Side-chain changes in a minibinder against a Nocardiaceae protein

Our target is an alternate-type signal peptide domain-containing protein from Nocardiaceae: MNKQTKGAIAAGAAALLLAGGAGTMAAWNASSNVAGGAINSGKLSLAQEGATGWTVNGTAVSDIATYLAVPGDVIVYNAAFKIGAAGDNLEATLDVDEGSISGDLAAALDPEVTVTLNGAPLAGGVITDANDGQVVQAQVTFNFDASGTNYQNVDADLSDFTVTLTQQ

We start from this 67-residue minibinder: NELLSRRGADGKDIVTRRVAGSTITVIHDANSVEVRFSPRLRSAPAEEWPRLLRERRRAAGGAAAPQ

Structure prediction before any mutation:
């Protein structure tokens, strides 16, 4: 096997990863780690850790866009990311913006956001190579309040809920 | 499951993907990575409420769920 064949296979594999579900996060992380620590600048990554997804009343939902909510539903979004932090001199900031909720359904949904780093409540701080491999867990819980009938056939949008790593 | 990839006006790479019916956007450059979530929820129309509530009670309790 020659370099041209290996290169073509690697390019095809990267494209496949981007097409396969969590491929964007995995491909980004793979790009950062492909050279086995050849990242010379103290690179940062956020890679999907475990399943990202939705549950309603404790049951997994494979496509939330087709789910039709009714009063009494408890709707939970879960996402977890593994921090990649390589470099002896690396300093970065981990920031979470809870975003905002809008739309006619929004007033019926009382969102509760929980974010942890390495199992403890996120309290801001500097990320260094000591945090490499630690997990950021984000959970948003929407409780559909059953009072009233004004919330039929309407939508709610959560916008600007973000997890950001920025090298200082 | 479709990936959309582009470069923003600020020069950052932007990759957008739908996961479990919601949109995830990754925005990154050499010094930062941002993951943005944009879920959308929809309530049922009035005519579906009795049926959906009944179905959800049955599913949660199995075949024995009361109606």
């Amino acid at each position: 096997m020659n370099k041209q064949t290996k290169g073509a296979i690697a390019a095809g594999a990267a494209a496949l990863l981007l097409a396969g579900g969590a491929g964007t996060m995995a491909a980004w992380n793979a790009s950062s780690n492909v050279a086995g620590g050849a990242i010379n600048s103290g690179k940062l990554s956020l890679a999907q850790e475990g399943a990202t997804g939705w549950t309603v009343n404790g049951t997994a939902v494979s496509d939330i866009a087709t789910y039709l909510a009714v009063p009494g539903d408890v709707i939970v979004y879960n996402a977890a990311f593994k921090i990649g932090a390589a470099g002896d001199n690396l300093e970065a900031t981990l920031d979470v913006d809870e975003g905002s909720i809008s739309g006619d359904l929004a007033a019926a949904l009382d969102p509760e956001v929980t974010v942890t780093l390495n199992g403890a409540p996120l309290a801001g701080g500097v990320i260094t190579d000591a945090n490499d491999g630690q997990v950021v867990q984000a959970q948003v819980t929407f409780n559909f309040d059953a009072s009233g009938t004004n919330y039929q056939n309407v939508d709610a949008d959560l916008s600007d809920f973000t997890v950001t790593l920025t090298q200082q | 499951n479709e990936l959309l990839s582009r470069r923003g006006a600020d020069g950052k790479d932007i990759v957008t993907r739908r996961v479990a019916g919601s949109t995830i956007t990754v925005i990154h450059d050499a010094n930062s990575v941002e993951v943005r979530f944009s879920p959308r929820l929809r309530s049922a129309p009035a005519e579906e409420w009795p049926r959906l509530l009944r179905e959800r009670r049955r599913a949660a309790g199995g075949a024995a769920a009361p109606q």

At the site, a long binder strand pairs backbone to backbone with the target's last strand, from Ala156 to Gln167. One face meets hydrophobic target residues, including Trp54, Tyr77 and Phe81, while the other passes the target's acidic Asp155 and Asp157. A binder loop and helix then reach the target loops around Val70 and Asn153.

Every structure and binding outcome here is an in silico prediction, not a measurement. We compare each trial with the best design so far, the baseline.

We begin with Ser22Tyr and Ala44Phe, and with both introduced, predicted affinity falls sharply. Ser22 hydrogen-bonds to target Trp54, while Ala44 rests against target Leu68 and makes backbone bonds to Ala69 and Asn153. The variant cannot be placed reliably on the target. Crowding by the new rings is plausible, but we cannot tell which is responsible.

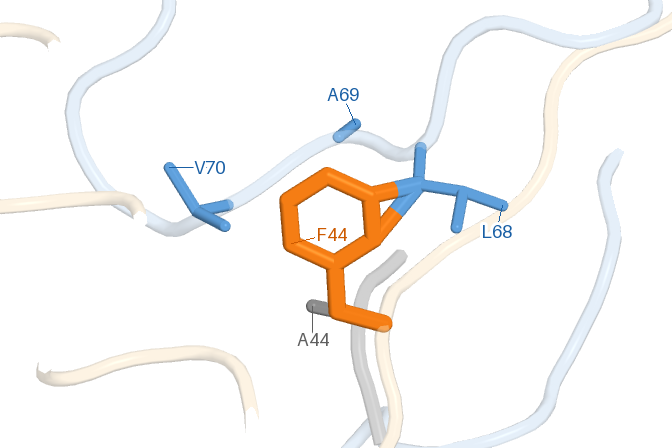
Ala44Phe, with the old side chain in gray, the new in orange, and target Leu68, Ala69 and Val70 in blue. Each close-up shows one of several predicted models, with close polar atoms joined by dashes; some don't hold up in repeat predictions, and the text doesn't count them.

According to the prediction, the variant with Arg17Met and Phe37Ser binds about as well as the baseline. Position 17 loses only a glancing contact. Phe37 lies among target Tyr77, Ala79, Phe81 and Phe161; serine gives up that packing, keeps the backbone bond to Phe161 and hydrogen-bonds to Tyr77, perhaps in compensation. We keep neither change.

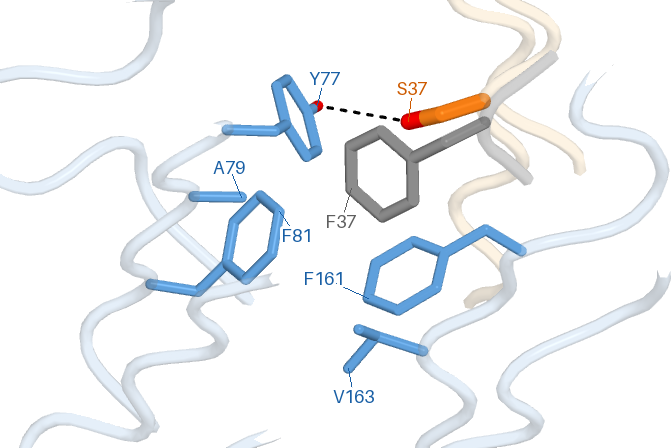
Phe37Ser among target Tyr77, Phe81 and Phe161.

The Ser43Glu variant, modelled with the target, is seemingly a weaker binder. Ser43 tucks against target Leu105 and Phe144 and hydrogen-bonds to the backbone of Tyr151, Asn153 and Val154. With glutamate, no dependable binding arrangement emerges. A longer, charged side chain that cannot donate hydrogen bonds probably suits this niche poorly.

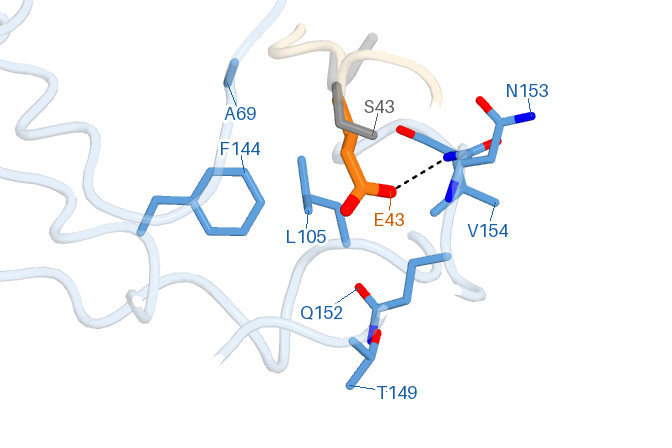
Ser43Glu beside target Leu105, Phe144, Asn153 and Val154.

Per the model, Gly21Met probably impairs recognition of the target. This loop glycine skims target residues Ser62 through Ala65, and the variant's placement is uncertain. There may be no room for methionine, or the loop may need glycine's backbone freedom.

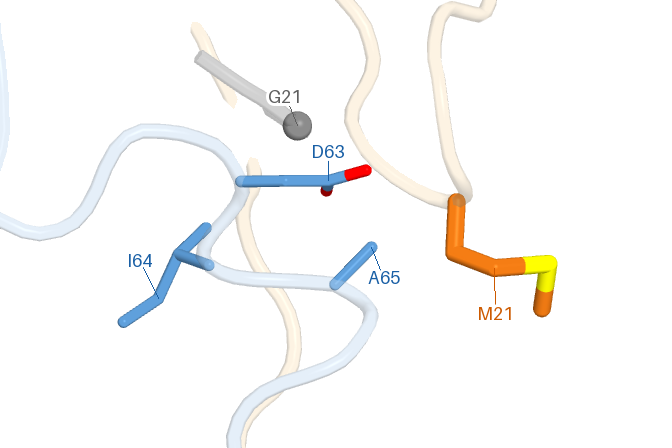
Gly21Met, laid onto the earlier design's pose, near target Asp63, Ile64 and Ala65.

Compared with the baseline, the binder carrying Arg42Pro shows a predicted loss of affinity. Arg42, at the end of the pairing strand, forms a salt bridge with target Asp155 and a backbone bond with Ala69. The variant gives no trustworthy complex. Proline lacks both the charge and a backbone amide hydrogen, so it could disturb either interaction.

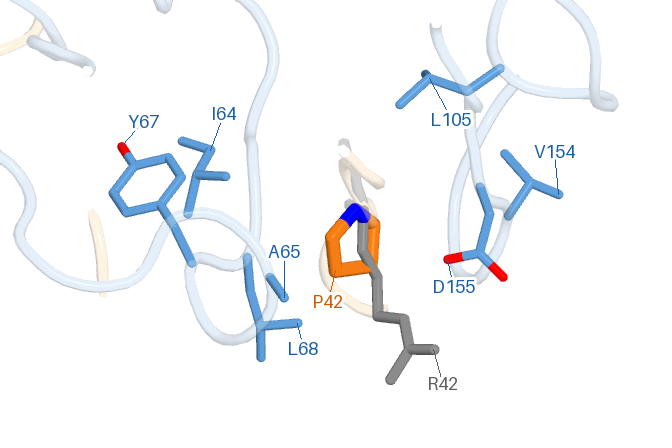
Arg42Pro with target Tyr67, Leu68 and Asp155.

His28Met produces roughly equivalent computed binding. His28, on the binder's third strand, only brushes target Trp28. Methionine settles against target Ala10 and Ala14, and binder Val15 picks up target Leu18. The added contacts bring no clear benefit, so histidine stays.

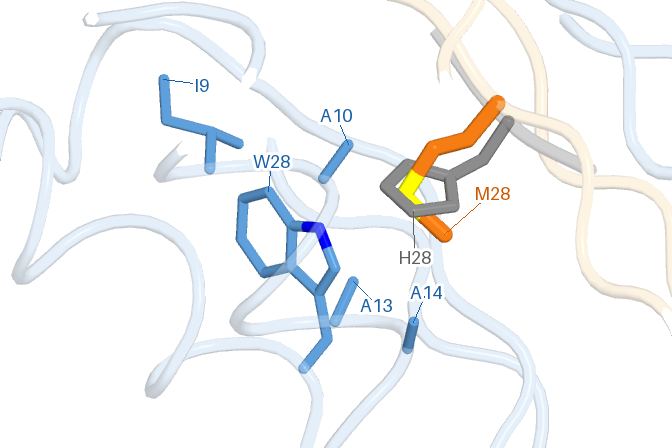
His28Met near target Ala10, Ala14 and Trp28.

With Arg17Leu introduced, predicted affinity holds steady. This second-strand position trades a faint contact with target Gly21 for one with target Ala27. Binder Val26 and Val33 also gain contact with target Ile39, but position 17 itself looks peripheral, and the baseline stands.

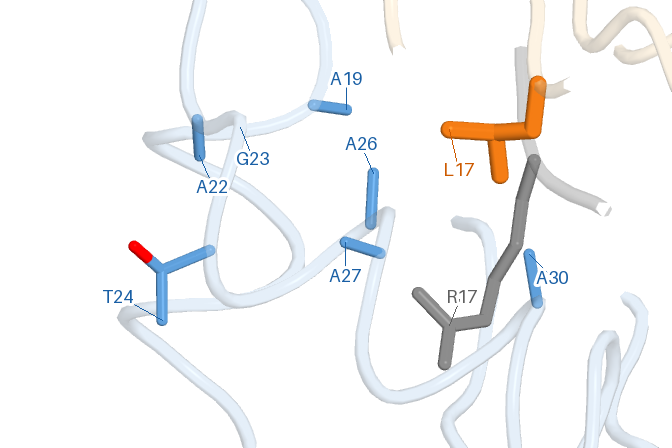
Arg17Leu near target Ala22, Thr24 and Ala27.

The Pro39Ala variant is predicted to bind better than the baseline. Proline, within the pairing strand, lies against target Trp54 and Leu158. Alanine keeps the Trp54 contact and the backbone bond to Leu158, so new contacts do not explain the gain. Perhaps the strand takes its shape more easily without proline's ring. We carry Ala39 forward.

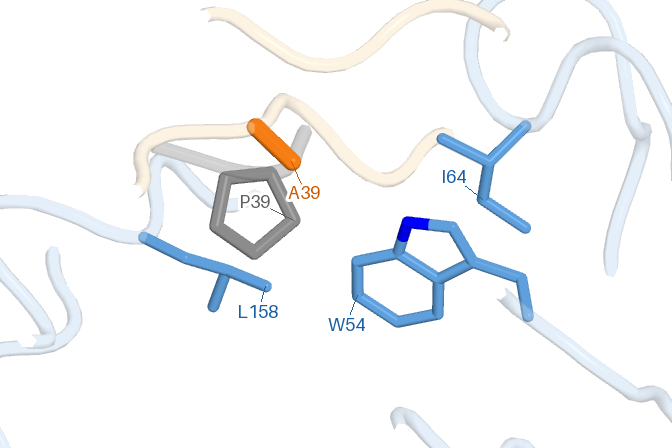
Pro39Ala beside target Trp54, Ile64 and Leu158.

Modelled in the complex, Arg36Ala seems no different from this new baseline. The strand loses its salt bridge to target Asp160, but the binder shifts, and its Arg18 pairs with target Asp63 while its Glu34 meets target Thr164. These gains may offset the loss. We keep the arginine.

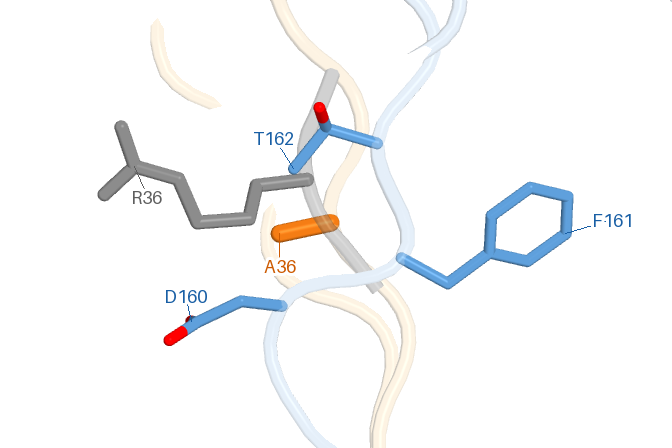
Arg36Ala opposite target Asp160, Phe161 and Thr162.

Per the model, Arg40Glu probably leaves recognition intact. Arg40 lies along target Asp155 and forms a salt bridge with Asp157. Glutamate puts a negative charge near both, so the contacts would suggest a penalty. Water may screen the repulsion, though that is conjecture. The change is not kept.

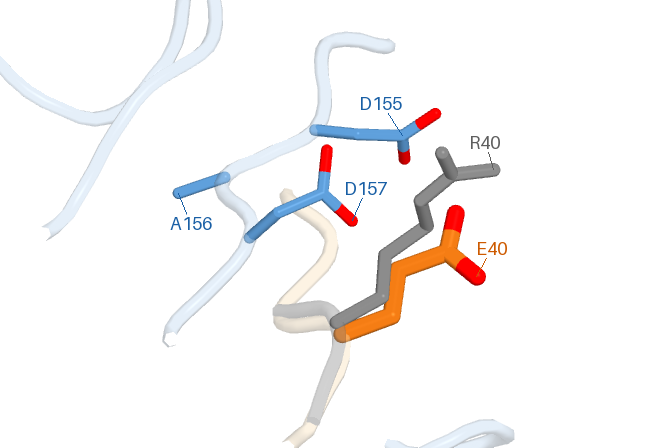
Arg40Glu opposite target Asp155 and Asp157.

Against the baseline, the binder carrying Ala20Ile shows a loss of computed affinity. Ala20 ties its loop to target Ile64 through a backbone hydrogen bond, whereas isoleucine merely grazes target Asp63 and Ala65. The binder moves, and its Ser22 loses the bond to target Trp54. The branched side chain probably keeps this loop from seating closely.

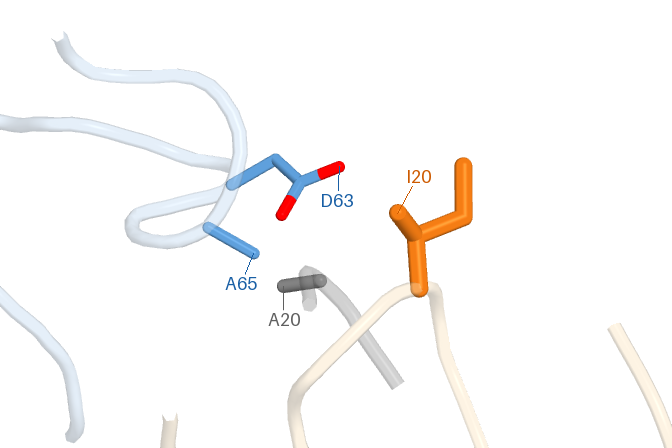
Ala20Ile, with the old binder laid onto the new pose, near target Asp63 and Ala65.

Arg17Ile produces essentially equivalent predicted binding and is set aside. In this baseline, arginine just reaches target Ala13, and isoleucine finds no lasting partner. That again suggests position 17 contributes little.

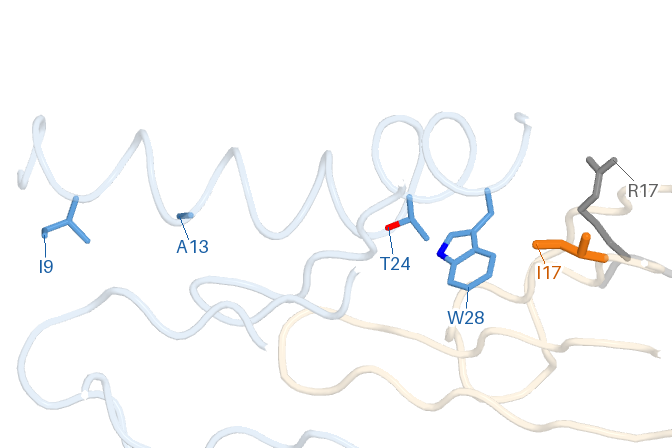
Arg17Ile with target Ile9, Ala13, Thr24 and Trp28.

With Ala39Glu introduced, modelled affinity falls. Glutamate retains alanine's contact with target Trp54 and backbone bond to Leu158, but the binder shifts. Although its helix gains contacts, its Ala20 loses the bond to target Ile64 and its Leu41 leaves target Leu158. With alanine ahead of both proline and glutamate, this position seems to prefer something small, neutral and unconstrained.

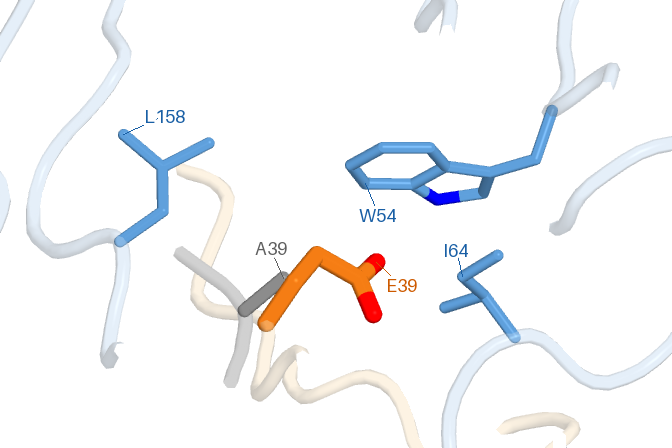
Ala39Glu beside target Trp54, Ile64 and Leu158.

According to the prediction, the variant with Ser22Trp and Leu41Asn binds worse than the baseline. Trp22 replaces a hydrogen bond to target Trp54 with packing against target Ala19, Trp54 and Tyr77. Leu41 nestles among target Trp54, Ile64, Phe142 and Leu158; asparagine keeps only Trp54 and the backbone bond to Ala156, and the binder repositions. A polar group in that hydrophobic pocket could be costly, but so could the bulk at 22.

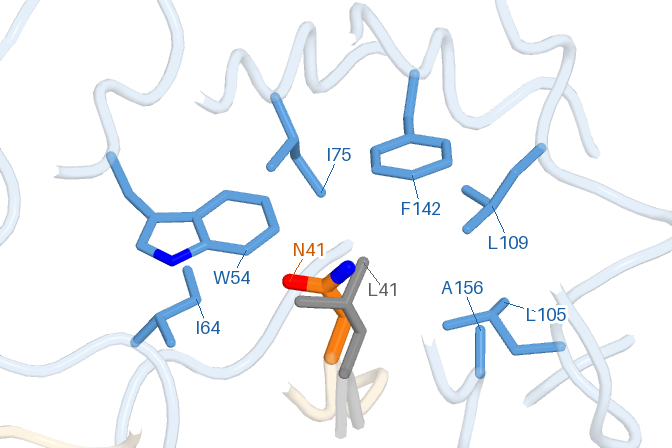
Leu41Asn among target Trp54, Ile64 and Phe142.

The Phe37Met variant, modelled with the target, is seemingly a stronger binder. Both residues make backbone bonds to target Asp160 and Phe161 and touch Tyr77. Methionine exchanges side-chain contacts with target Phe81 and Phe161 for target Trp54 and Leu158. Since serine was tolerated in a paired trial, the ring appears dispensable, and a flexible hydrophobic chain may simply fit better. Met37 joins the baseline.

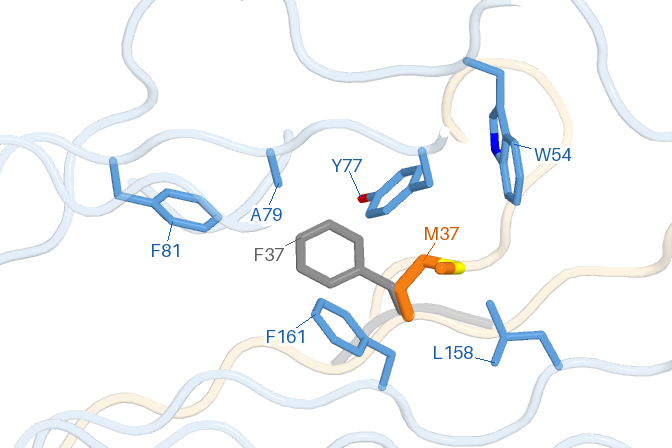
Phe37Met among target Trp54, Tyr77, Phe81 and Leu158.

Per the model, Gly8Arg and Leu53Arg together probably enhance recognition. Position 8, on the first strand, has no persistent target contact before or after. On the helix, Leu53 leans on target Val70 and Pro71, whereas arginine hydrogen-bonds to the Pro71 backbone. Binder Ala46 gains contacts with target Thr149 and Gln152, while binder Pro45 leaves target Leu68. The helix may sit better, but neither change is tested alone, so we credit the pair and keep both.

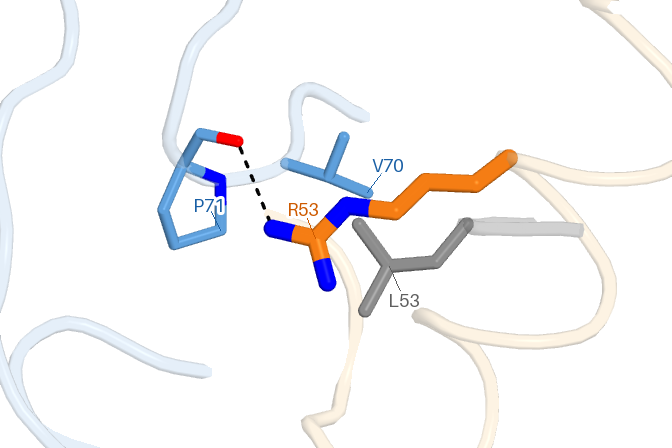
Leu53Arg beside target Val70 and Pro71.

The best design therefore carries Gly8Arg, Phe37Met, Pro39Ala and Leu53Arg. Its interface is confidently modelled, and it is predicted to bind far better than the start.

Here is its sequence: NELLSRRRADGKDIVTRRVAGSTITVIHDANSVEVRMSARLRSAPAEEWPRLRRERRRAAGGAAAPQ

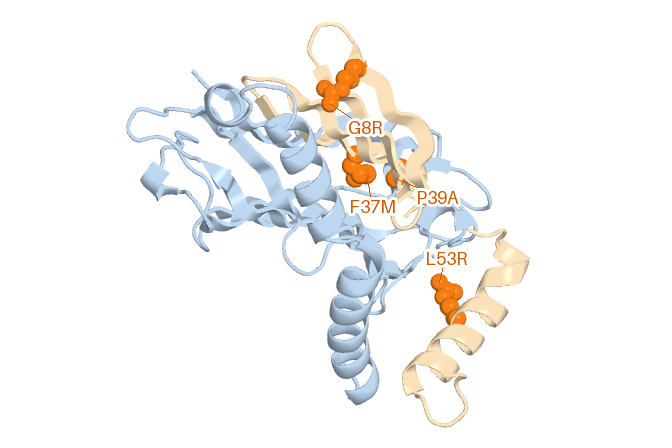
The final complex, with the target pale blue, the binder pale orange, and side chains that differ from the start as orange spheres.

So what does this target want? The predictions favor a binder whose residues 31 to 41 run along the target's last strand, with hydrophobic side chains facing inward: flexible methionine at 37, small alanine at 39 and probably leucine at 41, all meeting target Trp54. They favor keeping Ala20 and Gly21 small, and a hydrogen-bonding serine at 43. On the helix, Trp49 and Arg56 hold their target contacts but are untested, and arginine at 53 is favored in company with arginine at 8.

Binder positions 17, 28, 36 and 40 tolerate the changes tried, even the loss of a salt bridge. The predictions argue against proline at 39 or 42, glutamate at 39 or 43, and bulk at 20 or 21. On the evidence of paired changes only, they also discourage large aromatic rings at 22 or 44 and a polar residue at 41.